# Reading a Binder Interface: Ferritin-like Domain-Containing Protein

The target is Ferritin-like domain-containing protein, and a minibinder is redesigned against it.

Target sequence: MRQGGSKRGRLKMTQSSGQSSGMSMKMTDLQDLYVEQLQDVYSTEQQLTQALGQMAQAASDPQLSQAFQMHLQQTQQQIQRLEQIFQNLGQQPGGKTCKAMQGIVAEGQETIQEKATPAVRDAALIAAAQRAEHYEISAYGTLRTYAQILGRQQDVDLLRTTEDEEKATDQKLTGLASSINMEANNG

Starting binder, the first reference: MKLSKKSRRERLARRRFQKKFAAKQIEFLIKQLKEAKKNGGFPSTKRNIKKQLKFYIKQFKALQ

Co-folded model of the target and the binder:
Amino acid sequence: MRQGGSKRGRLKMTQSSGQSSGMSMKMTDLQDLYVEQLQDVYSTEQQLTQALGQMAQAASDPQLSQAFQMHLQQTQQQIQRLEQIFQNLGQQPGGKTCKAMQGIVAEGQETIQEKATPAVRDAALIAAAQRAEHYEISAYGTLRTYAQILGRQQDVDLLRTTEDEEKATDQKLTGLASSINMEANNG
Amino acid sequence: MKLSKKSRRERLARRRFQKKFAAKQIEFLIKQLKEAKKNGGFPSTKRNIKKQLKFYIKQFKALQ
């Protein structure tokens, strides 16, 4: 004899964002997926505002610290672009927590707390930050493609701006990594 | 073990930087919160700004 909840009541794909929908299948078309993925990167960006501030304060190399500070300001602007998209959609941005970014942020926080020489800590901070950037590059590229198929050209433009900013940040971190990693090996 | 004079100077500079950074973030976030309230911003947006404000205010006080 089977036990447990009803067949319909235990699907783990709940969208408990505080929205009152919760109908039969939660994602039945591309727009549903688009909204869900937008909510995911909204959580990502909110988590990164905390993480980038901590990294900027923990970095020993002044250029690395400045790169984190500048990217924190960009991240604030990226949140505003997401809010514009949610306003255009008539949808709420919150209600979802990005688990992938929780893991990336947790690993970055371990780096900040670890006893290491300044250069080794800086090298580790770059590695953690670039993992976050590549996650975002993937996420925003996907969102841009969805927005294009949905015919949402204003969203495409906003998402491309953010995607390009993340790519530029990744390239800047790669440039800083060359000297910082060499310094970490010497010391 | 006693830290060198250079190491003490570096720690003081870092503390001053962290305090200034927190103050800049507080000022920026207050402005963002005012704009979100005026423009009817999403409840989640205002909640997240307040959360960040609490963090930096606590940090700023700890660095006094």

The structures here, and the direction of every change in binding, come from computation and have not been checked by measurement.

## The binder's first helix and the loop after it

True or false: R to N at position 14, in helix 1 of the binder, together with F to Y at position 42, in the loop between its helices, makes the binder a weaker binder of the target?

True, it is predicted to become weaker. In the reference, the R14 side chain hydrogen-bonds to the backbone of target residues Q57 and A59 and to S60, while F42 packs against target E83, F86, Q87, Q92 and P93. The mutant gets no confidently modelled position on the target, so its new contacts can't be read. N is shorter than R and uncharged, which may cost the first site its hold, but the two mutations come together and can't be separated. The reference stays.

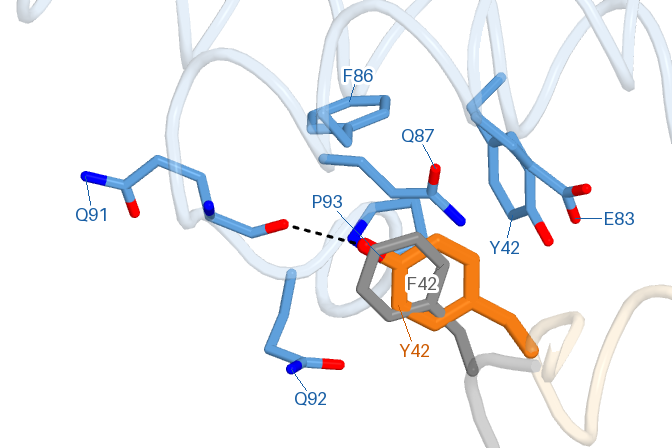
Close-up of F to Y at position 42, old side chain gray and new one orange, with target residues Y42, E83, F86, Q87, Q91, Q92 and P93 in blue. Here and below, any dashes link polar atoms that lie close in one sampled model; a bond that most other predictions lack is treated as absent in the text.

## Facing target residue Q57

Would a mutant with A to L at position 22, in the binder's helix 1, and Q to E at position 59, in its helix 2, be a stronger or a weaker candidate for binding the target?

Weaker, it seems, and by a large predicted margin. In the reference, A22 only just reaches target Q57, while the Q59 side chain hydrogen-bonds to that same residue. The mutant's placement is too uncertain to show what L22 or E59 does. Exchanging a neutral amide for a negative charge at position 59 may be part of the problem, though this pair can't prove it. The reference is unchanged.

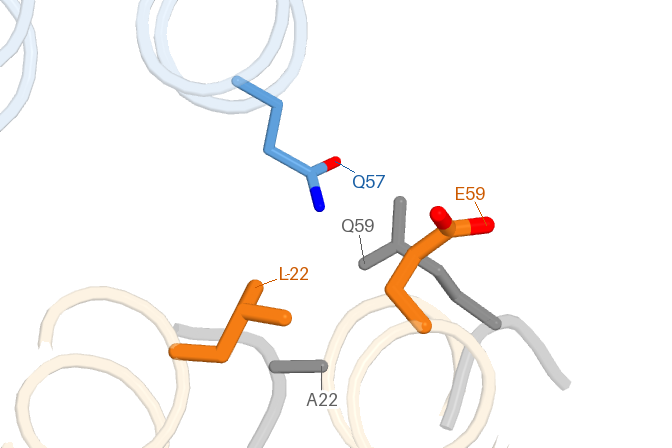
Close-up of Q to E at position 59 and A to L at position 22, with target residue Q57.

## The start of the binder's second helix

How would you describe the impact on binding of S to M at position 44 plus N to K at position 48, both in helix 2 of the binder?

Negative, most likely; the mutant is predicted to bind less well. S44 lies at the edge of the interface, making slight contact with target Y42, P93 and G94, and N48 packs against target Q46. With no trustworthy pose for the mutant, the fate of those contacts is unknown. Both new side chains are larger than the old ones, so crowding is a possible reason. The mutations are not carried forward.

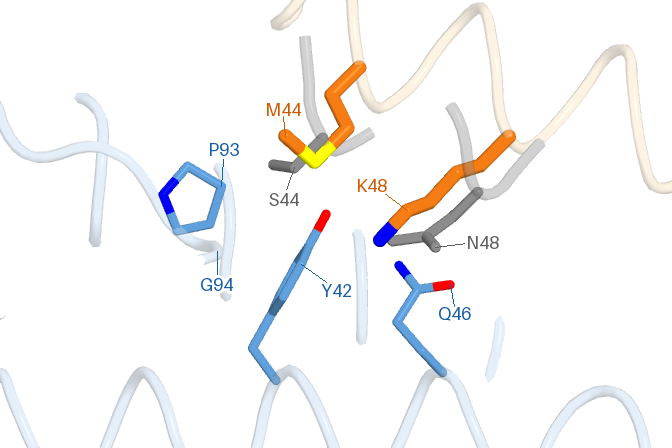
Close-up of N to K at position 48 and S to M at position 44, with target residues Y42, Q46, P93 and G94.

## Further along the binder's second helix

True or false: Q to Y at position 59, in the binder's helix 2, makes the binder a weaker binder of the target?

True, and the predicted loss is large. This mutation stands alone, so the loss belongs to it. In the reference, Q59 hydrogen-bonds to target Q57; in the mutant, the modelling can't place Y59 with confidence. Y is polar at its tip but lacks the amide of Q, and losing that amide probably matters here. The reference keeps Q59.

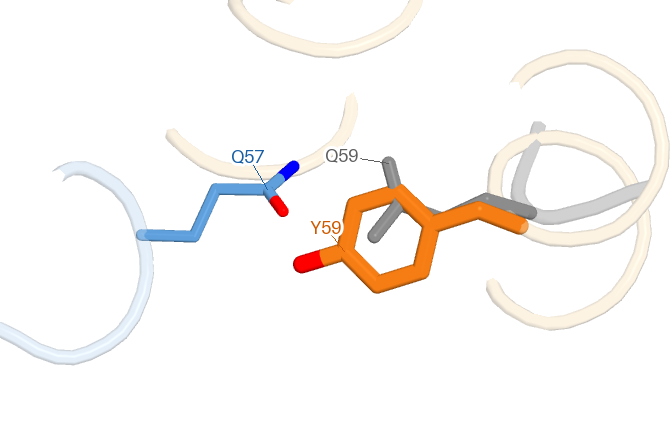
Close-up of Q to Y at position 59, the mutant laid onto the earlier design's pose, with target residue Q57.

Would a mutant with Q to Y at position 52, about two turns earlier in the same helix, be a stronger or a weaker candidate for binding the target?

Weaker, it seems, and again the expected drop is large. The reference's Q52 hydrogen-bonds to target T49. No reliable pose emerges for the mutant, so whether Y52 keeps any link to T49 is unknown. A likely reason is that a bulky aromatic ring suits this spot less well than a slimmer amide side chain. Q52 remains in the reference.

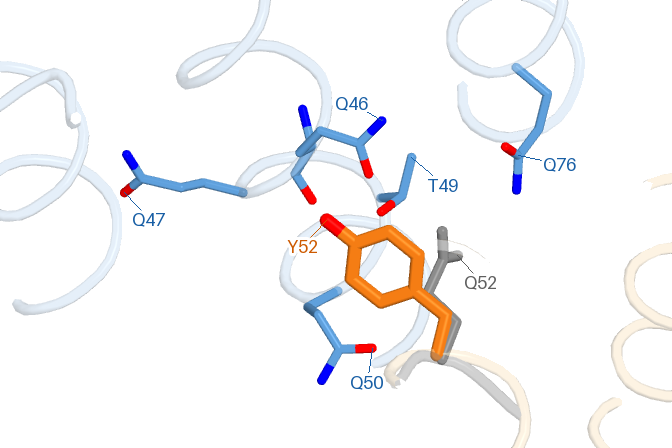
Close-up of Q to Y at position 52, the mutant laid onto the earlier design's pose, with target residues Q46, Q47, T49, Q50 and Q76.

## Both ends of the binder's first helix

How would you describe the impact on binding of L to F at position 29, in helix 1 of the binder?

Negligible, most likely; the mutant is predicted to match the reference. L29 makes only slight contact with target Q76, whereas F29 packs against both L72 and Q76. Elsewhere, binder S44 now packs on target Y42, and T45 hydrogen-bonds to Q46 and packs on I79, while F21 loses its packing on G53. The added contacts look favorable, yet they bring no predicted gain, and the contacts don't say why. L29 stays.

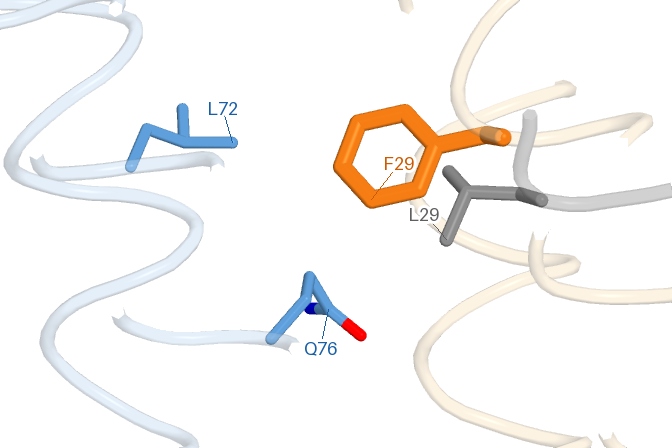
Close-up of L to F at position 29, with target residues L72 and Q76.

True or false: R to L at position 14, toward the start of that helix, makes the binder a weaker binder of the target?

True, it is predicted to become weaker. R14 is the residue whose side chain hydrogen-bonds to the backbone of target Q57 and A59 and to S60. L14 can't replace those bonds, because its side chain is purely hydrocarbon, and that is the probable reason for the loss. The mutant's own pose is not confident. This time position 14 is changed alone, so the result is its own. The reference holds on to R14.

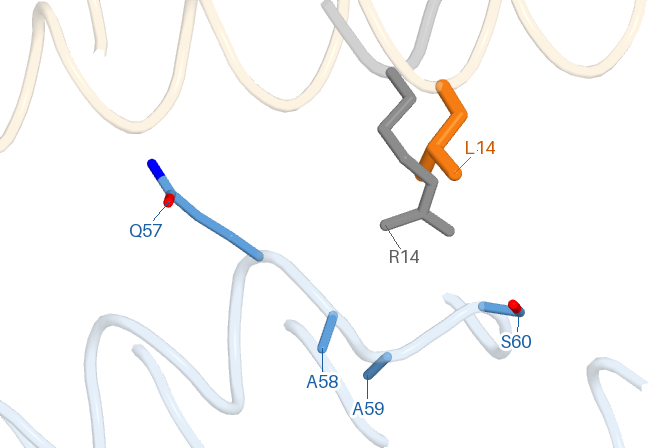
Close-up of R to L at position 14, with target residues Q57, A58, A59 and S60.

## Where the loop meets the second helix

Would a mutant with T to R at position 45 and K to Q at position 51, both in the binder's helix 2, be a stronger or a weaker candidate for binding the target?

Stronger, it seems. T45 hydrogen-bonds to target Y42 and E83 and packs on E83. R45 gives up those hydrogen bonds but packs on I79 and E83. K51 has no steady contact with the target, and Q51 makes only a slight one, with Q50. Placing a positive charge beside the negative E83 plausibly helps, though the pair leaves the credit shared. Both mutations are carried forward, and this mutant becomes the reference.

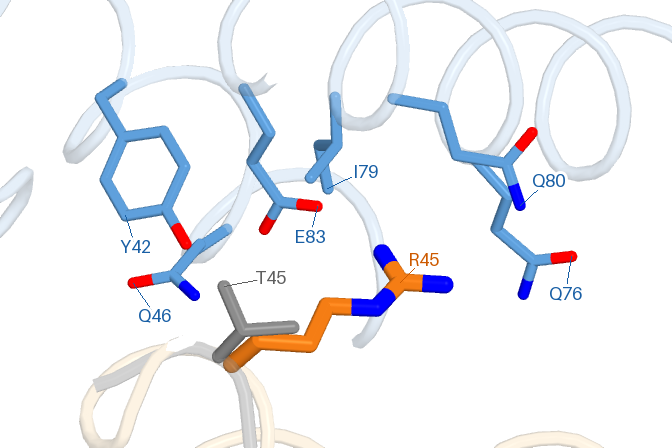
Close-up of T to R at position 45, with target residues Y42, Q46, Q76, I79, Q80 and E83.

How would you describe the impact on binding of P to W at position 43, at the very start of the binder's helix 2?

Negligible, most likely; no real shift is predicted. P43 grazes target Q92, and W43, despite its size, finds no lasting contact at all. Away from the site, the Q18 side chain gains a hydrogen bond to the backbone of target Q57, while binder R14 comes close to target R121, which carries the same charge. These changes may offset each other, but the contacts don't settle it. P43 stays in the reference.

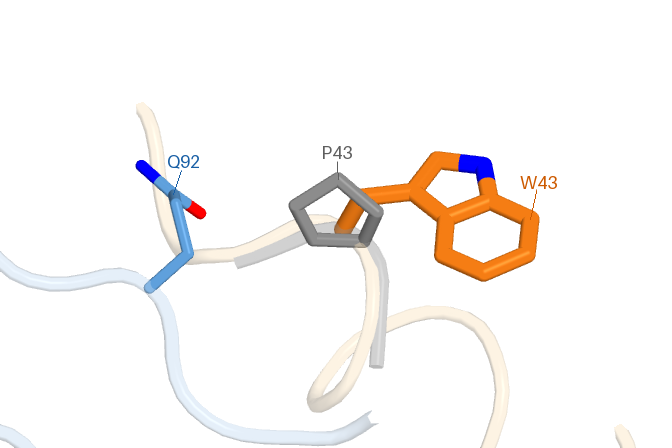
Close-up of P to W at position 43, with target residue Q92.

## Aromatic and charged positions

True or false: F to S at position 21 together with F to I at position 28, both in helix 1 of the binder, makes the binder a weaker binder of the target?

True, and the predicted loss is large. F21 packs against target G53, A56, Q57 and Q69, and F28 packs on Q76. The mutant has no dependable pose to compare. S is small and polar, so it can't offer the broad nonpolar surface of F, which is a likely reason for at least part of the damage. How much comes from I28 is unknown. The reference retains both aromatics.

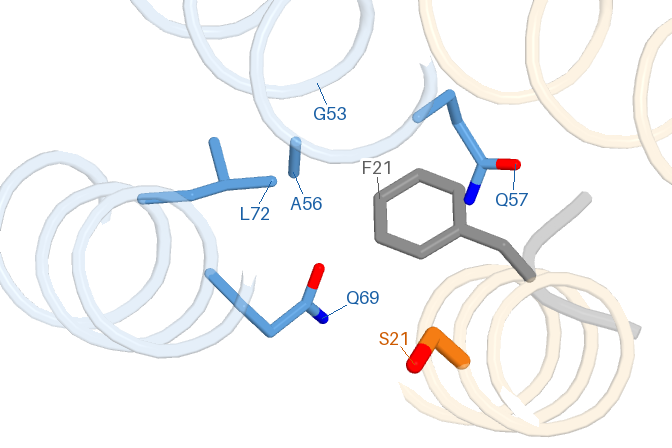
Close-up of F to S at position 21, with target residues G53, A56, Q57, Q69 and L72.

Would a mutant with S to K at position 44 and R to E at position 45, neighbors in the binder's helix 2, be a stronger or a weaker candidate for binding the target?

Weaker, it seems, by a wide predicted margin. In the current reference, the S44 side chain hydrogen-bonds to target Y42 and to the backbone of P93, and its own backbone hydrogen-bonds to Q46. R45 packs on I79 and E83. The mutant can't be positioned with confidence. E45 would put a negative charge near the negative E83, a probable source of repulsion, but K44 may share the blame. Neither mutation is kept.

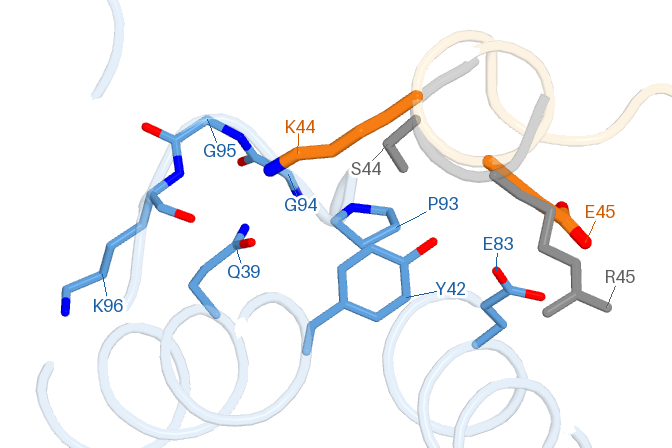
Close-up of R to E at position 45 and S to K at position 44, the mutant laid onto the earlier design's pose, with target residues Q39, Y42, E83, P93, G94, G95 and K96.

How would you describe the impact on binding of Q to N at position 32, near the end of the binder's helix 1, plus Y to F at position 56, in its helix 2?

Negative, most likely, and strongly so. Yet the reference contacts here are modest: Q32 lightly touches target Q80, and Y56 lightly touches T49, Q50, G53, Q54 and Q57. The mutant's pose is not confident either. Y to F removes only a hydroxyl, which may matter, but nothing in these contacts accounts for so large a predicted drop. The reference keeps Q32 and Y56.

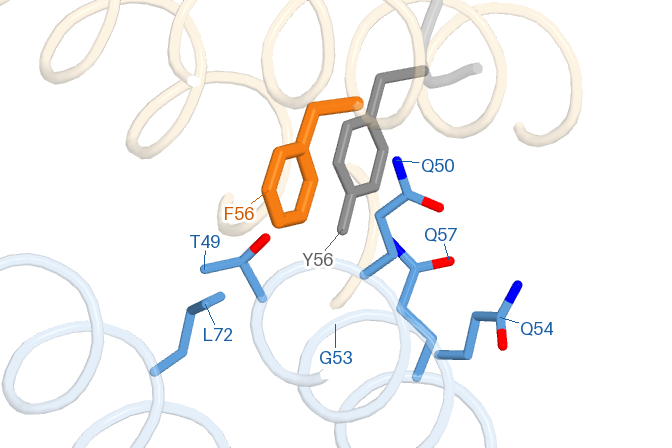
Close-up of Y to F at position 56, with target residues T49, Q50, G53, Q54, Q57 and L72.

## The middle of both helices

True or false: Q to N at position 52, in the binder's helix 2, makes the binder a weaker binder of the target?

False; it is predicted to become a much stronger one. N52 still hydrogen-bonds to target T49, as Q52 does. Nearby, the N48 side chain gains a hydrogen bond to the backbone of Q46, while F42 loses its packing on F86. N keeps the amide on a shorter side chain, which may suit the site, but the contacts don't explain a gain this large. The mutation is carried forward, and the mutant is the new reference.

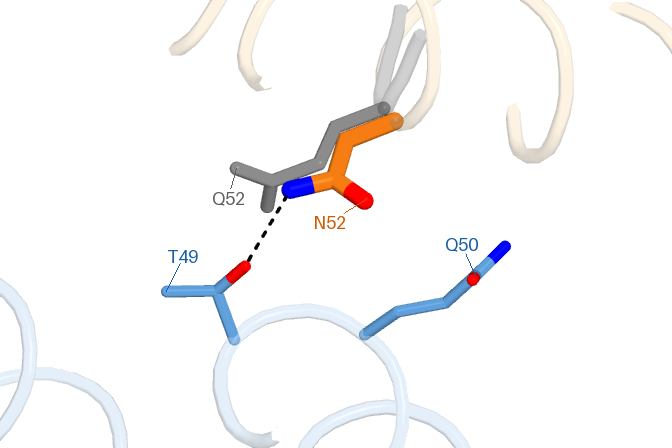
Close-up of Q to N at position 52, with target residues T49 and Q50.

Would a mutant with A to L at position 22 and Q to M at position 32, both in the binder's helix 1, be a stronger or a weaker candidate for binding the target?

Stronger, it seems. A22 barely reaches target Q57, but L22 packs on it; Q32 has no steady partner, but M32 packs on Q76. Elsewhere, F42 regains F86, N52 adds a hydrogen bond to Q50, and the Y56 side chain hydrogen-bonds to the backbone of T49. In exchange, the backbone hydrogen bonds from Q18 to Q57 and from S44 to Q46 disappear, as does R45's packing on I79. Larger nonpolar side chains probably help by covering more surface, though the pair shares the credit. Both mutations are carried forward into a new reference.

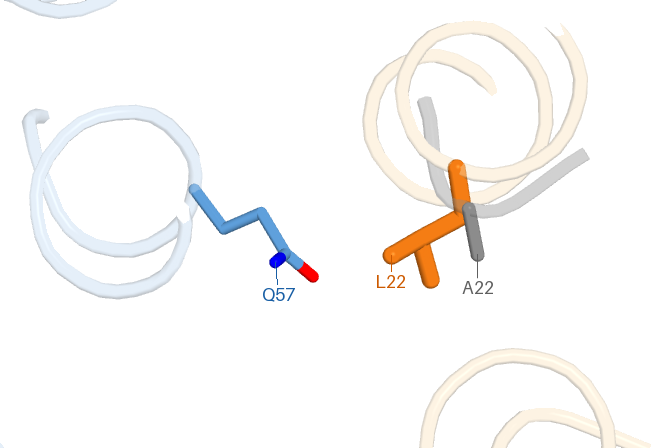
Close-up of A to L at position 22, with target residue Q57.

## The second helix, end to end

How would you describe the impact on binding of S to A at position 44 plus Q to V at position 59, at opposite ends of the binder's helix 2?

Negative, most likely; the mutant is predicted to be weaker. S44 hydrogen-bonds to target Y42 and packs on it, whereas A44 keeps only a backbone hydrogen bond to Q46. Q59 loses its hydrogen bond to Q57, leaving V59 in slight contact. New contacts appear too: the side chains of Q18 and N48 hydrogen-bond to the backbone of Q57 and Q46, and R45 packs on I79. Those gains evidently don't compensate, perhaps because both mutations remove polar groups. The reference stays.

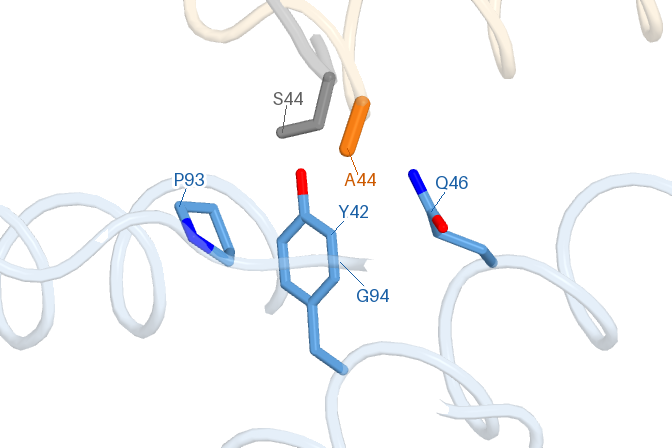
Close-up of S to A at position 44, with target residues Y42, Q46, P93 and G94.

True or false: Q to V at position 59, now on its own, makes the binder a weaker binder of the target?

True, and the predicted loss is large. V59 only brushes target Q57, where Q59 hydrogen-bonds to it. The Q18 side chain again gains a hydrogen bond to the backbone of Q57, without rescuing the mutant. Since V is nonpolar, the missing amide is the likely cause. Q59 stays in the reference.

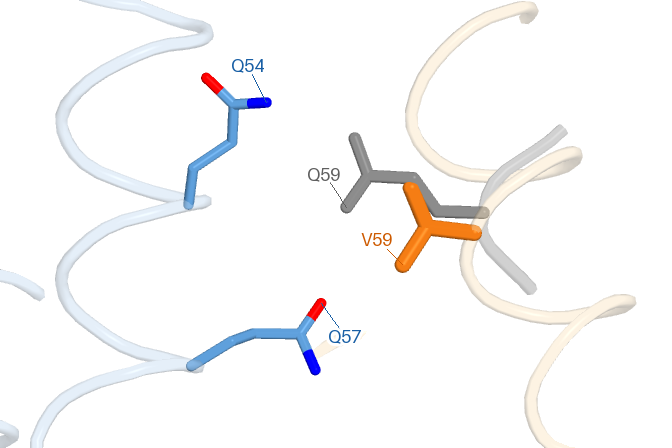
Close-up of Q to V at position 59, with target residues Q54 and Q57.

Would a mutant with F to M at position 42, in the binder's loop, and Y to E at position 56, in its helix 2, be a stronger or a weaker candidate for binding the target?

Weaker, it seems, and the expected loss is large. F42 packs on target E83, F86, Q87, Q92 and P93; Y56 hydrogen-bonds through its side chain to the backbone of T49 and packs on G53. The mutant's pose is unreliable. Both mutations remove an aromatic ring, a plausible reason for the loss, but their shares can't be told apart. The reference keeps both rings.

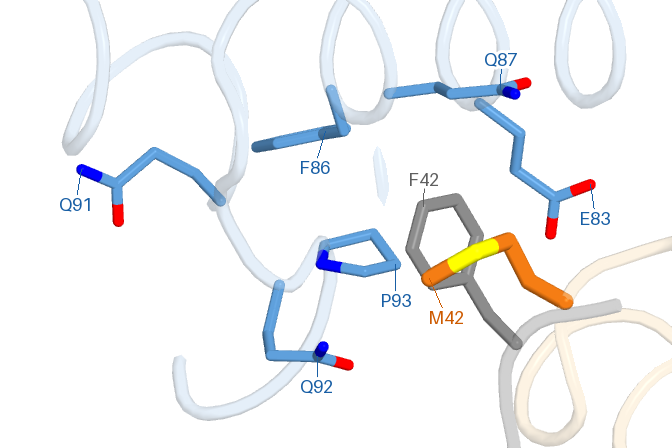
Close-up of F to M at position 42, with target residues E83, F86, Q87, Q91, Q92 and P93.

How would you describe the impact on binding of Q to L at position 51, in the binder's helix 2?

Negligible, most likely; the mutant is predicted to equal the reference. Q51 and L51 alike make only slight contact with target Q50. With so little touching the target, a switch from polar to nonpolar probably has little to act on. Q51 stays.

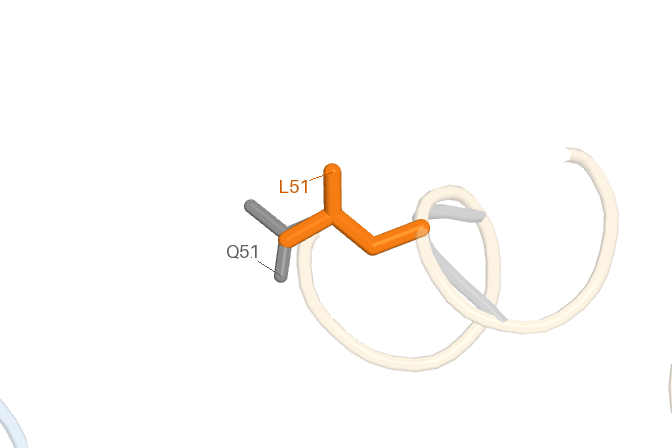
Close-up of Q to L at position 51, where no target residue is close enough to be drawn.

## The design that stands at the end

The best design overall is the last reference, which carries A22L, Q32M, T45R, K51Q and N at position 52 in place of Q. It is predicted to bind far better than the starting design.

Final binder sequence: MKLSKKSRRERLARRRFQKKFLAKQIEFLIKMLKEAKKNGGFPSRKRNIKQNLKFYIKQFKALQ

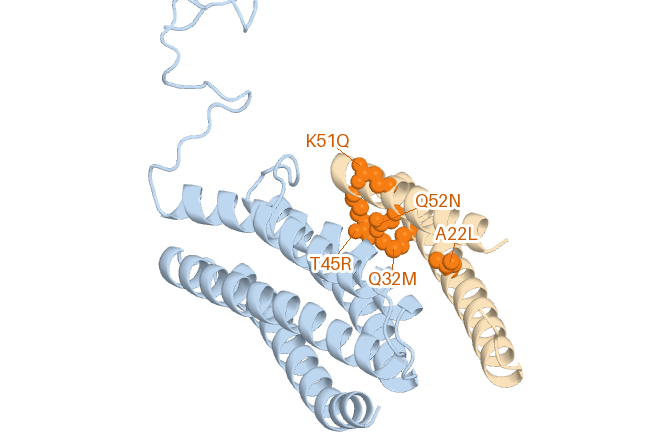
The whole final complex, target pale blue and binder pale orange, with the side chains that differ from the start as orange spheres.

## What this target wants from a binder

The predictions favor a binder that reads the target's glutamine-rich helices with a mix of amides, aromatics and well-placed charge. Position 59 is the clearest case: it wants Q, bonded to target Q57, and Y or V alone costs a great deal. Position 52 also favors an amide, with N better than Q and Y much worse. Position 14 wants R, which reaches Q57, A58, A59 and S60; L alone weakens binding.

Other lessons rest on mutations made in pairs, so they are less certain. F at positions 21, 28 and 42 and Y at 56 appear worth keeping, as every mutant that changes them is predicted to be weaker. R at 45 seems to suit the negative E83, with which it forms a salt bridge in the final model, while E there is a poor prospect. L at 22 and M at 32 look useful together. S44 and N48 are best left alone on present evidence.

Positions 29, 43 and 51 seem tolerant, and a bigger side chain there earns nothing by itself. What to avoid, then, is trading away the amide at 59, placing a bulky ring at 52, removing the charge at 14, or putting negative charge beside E83.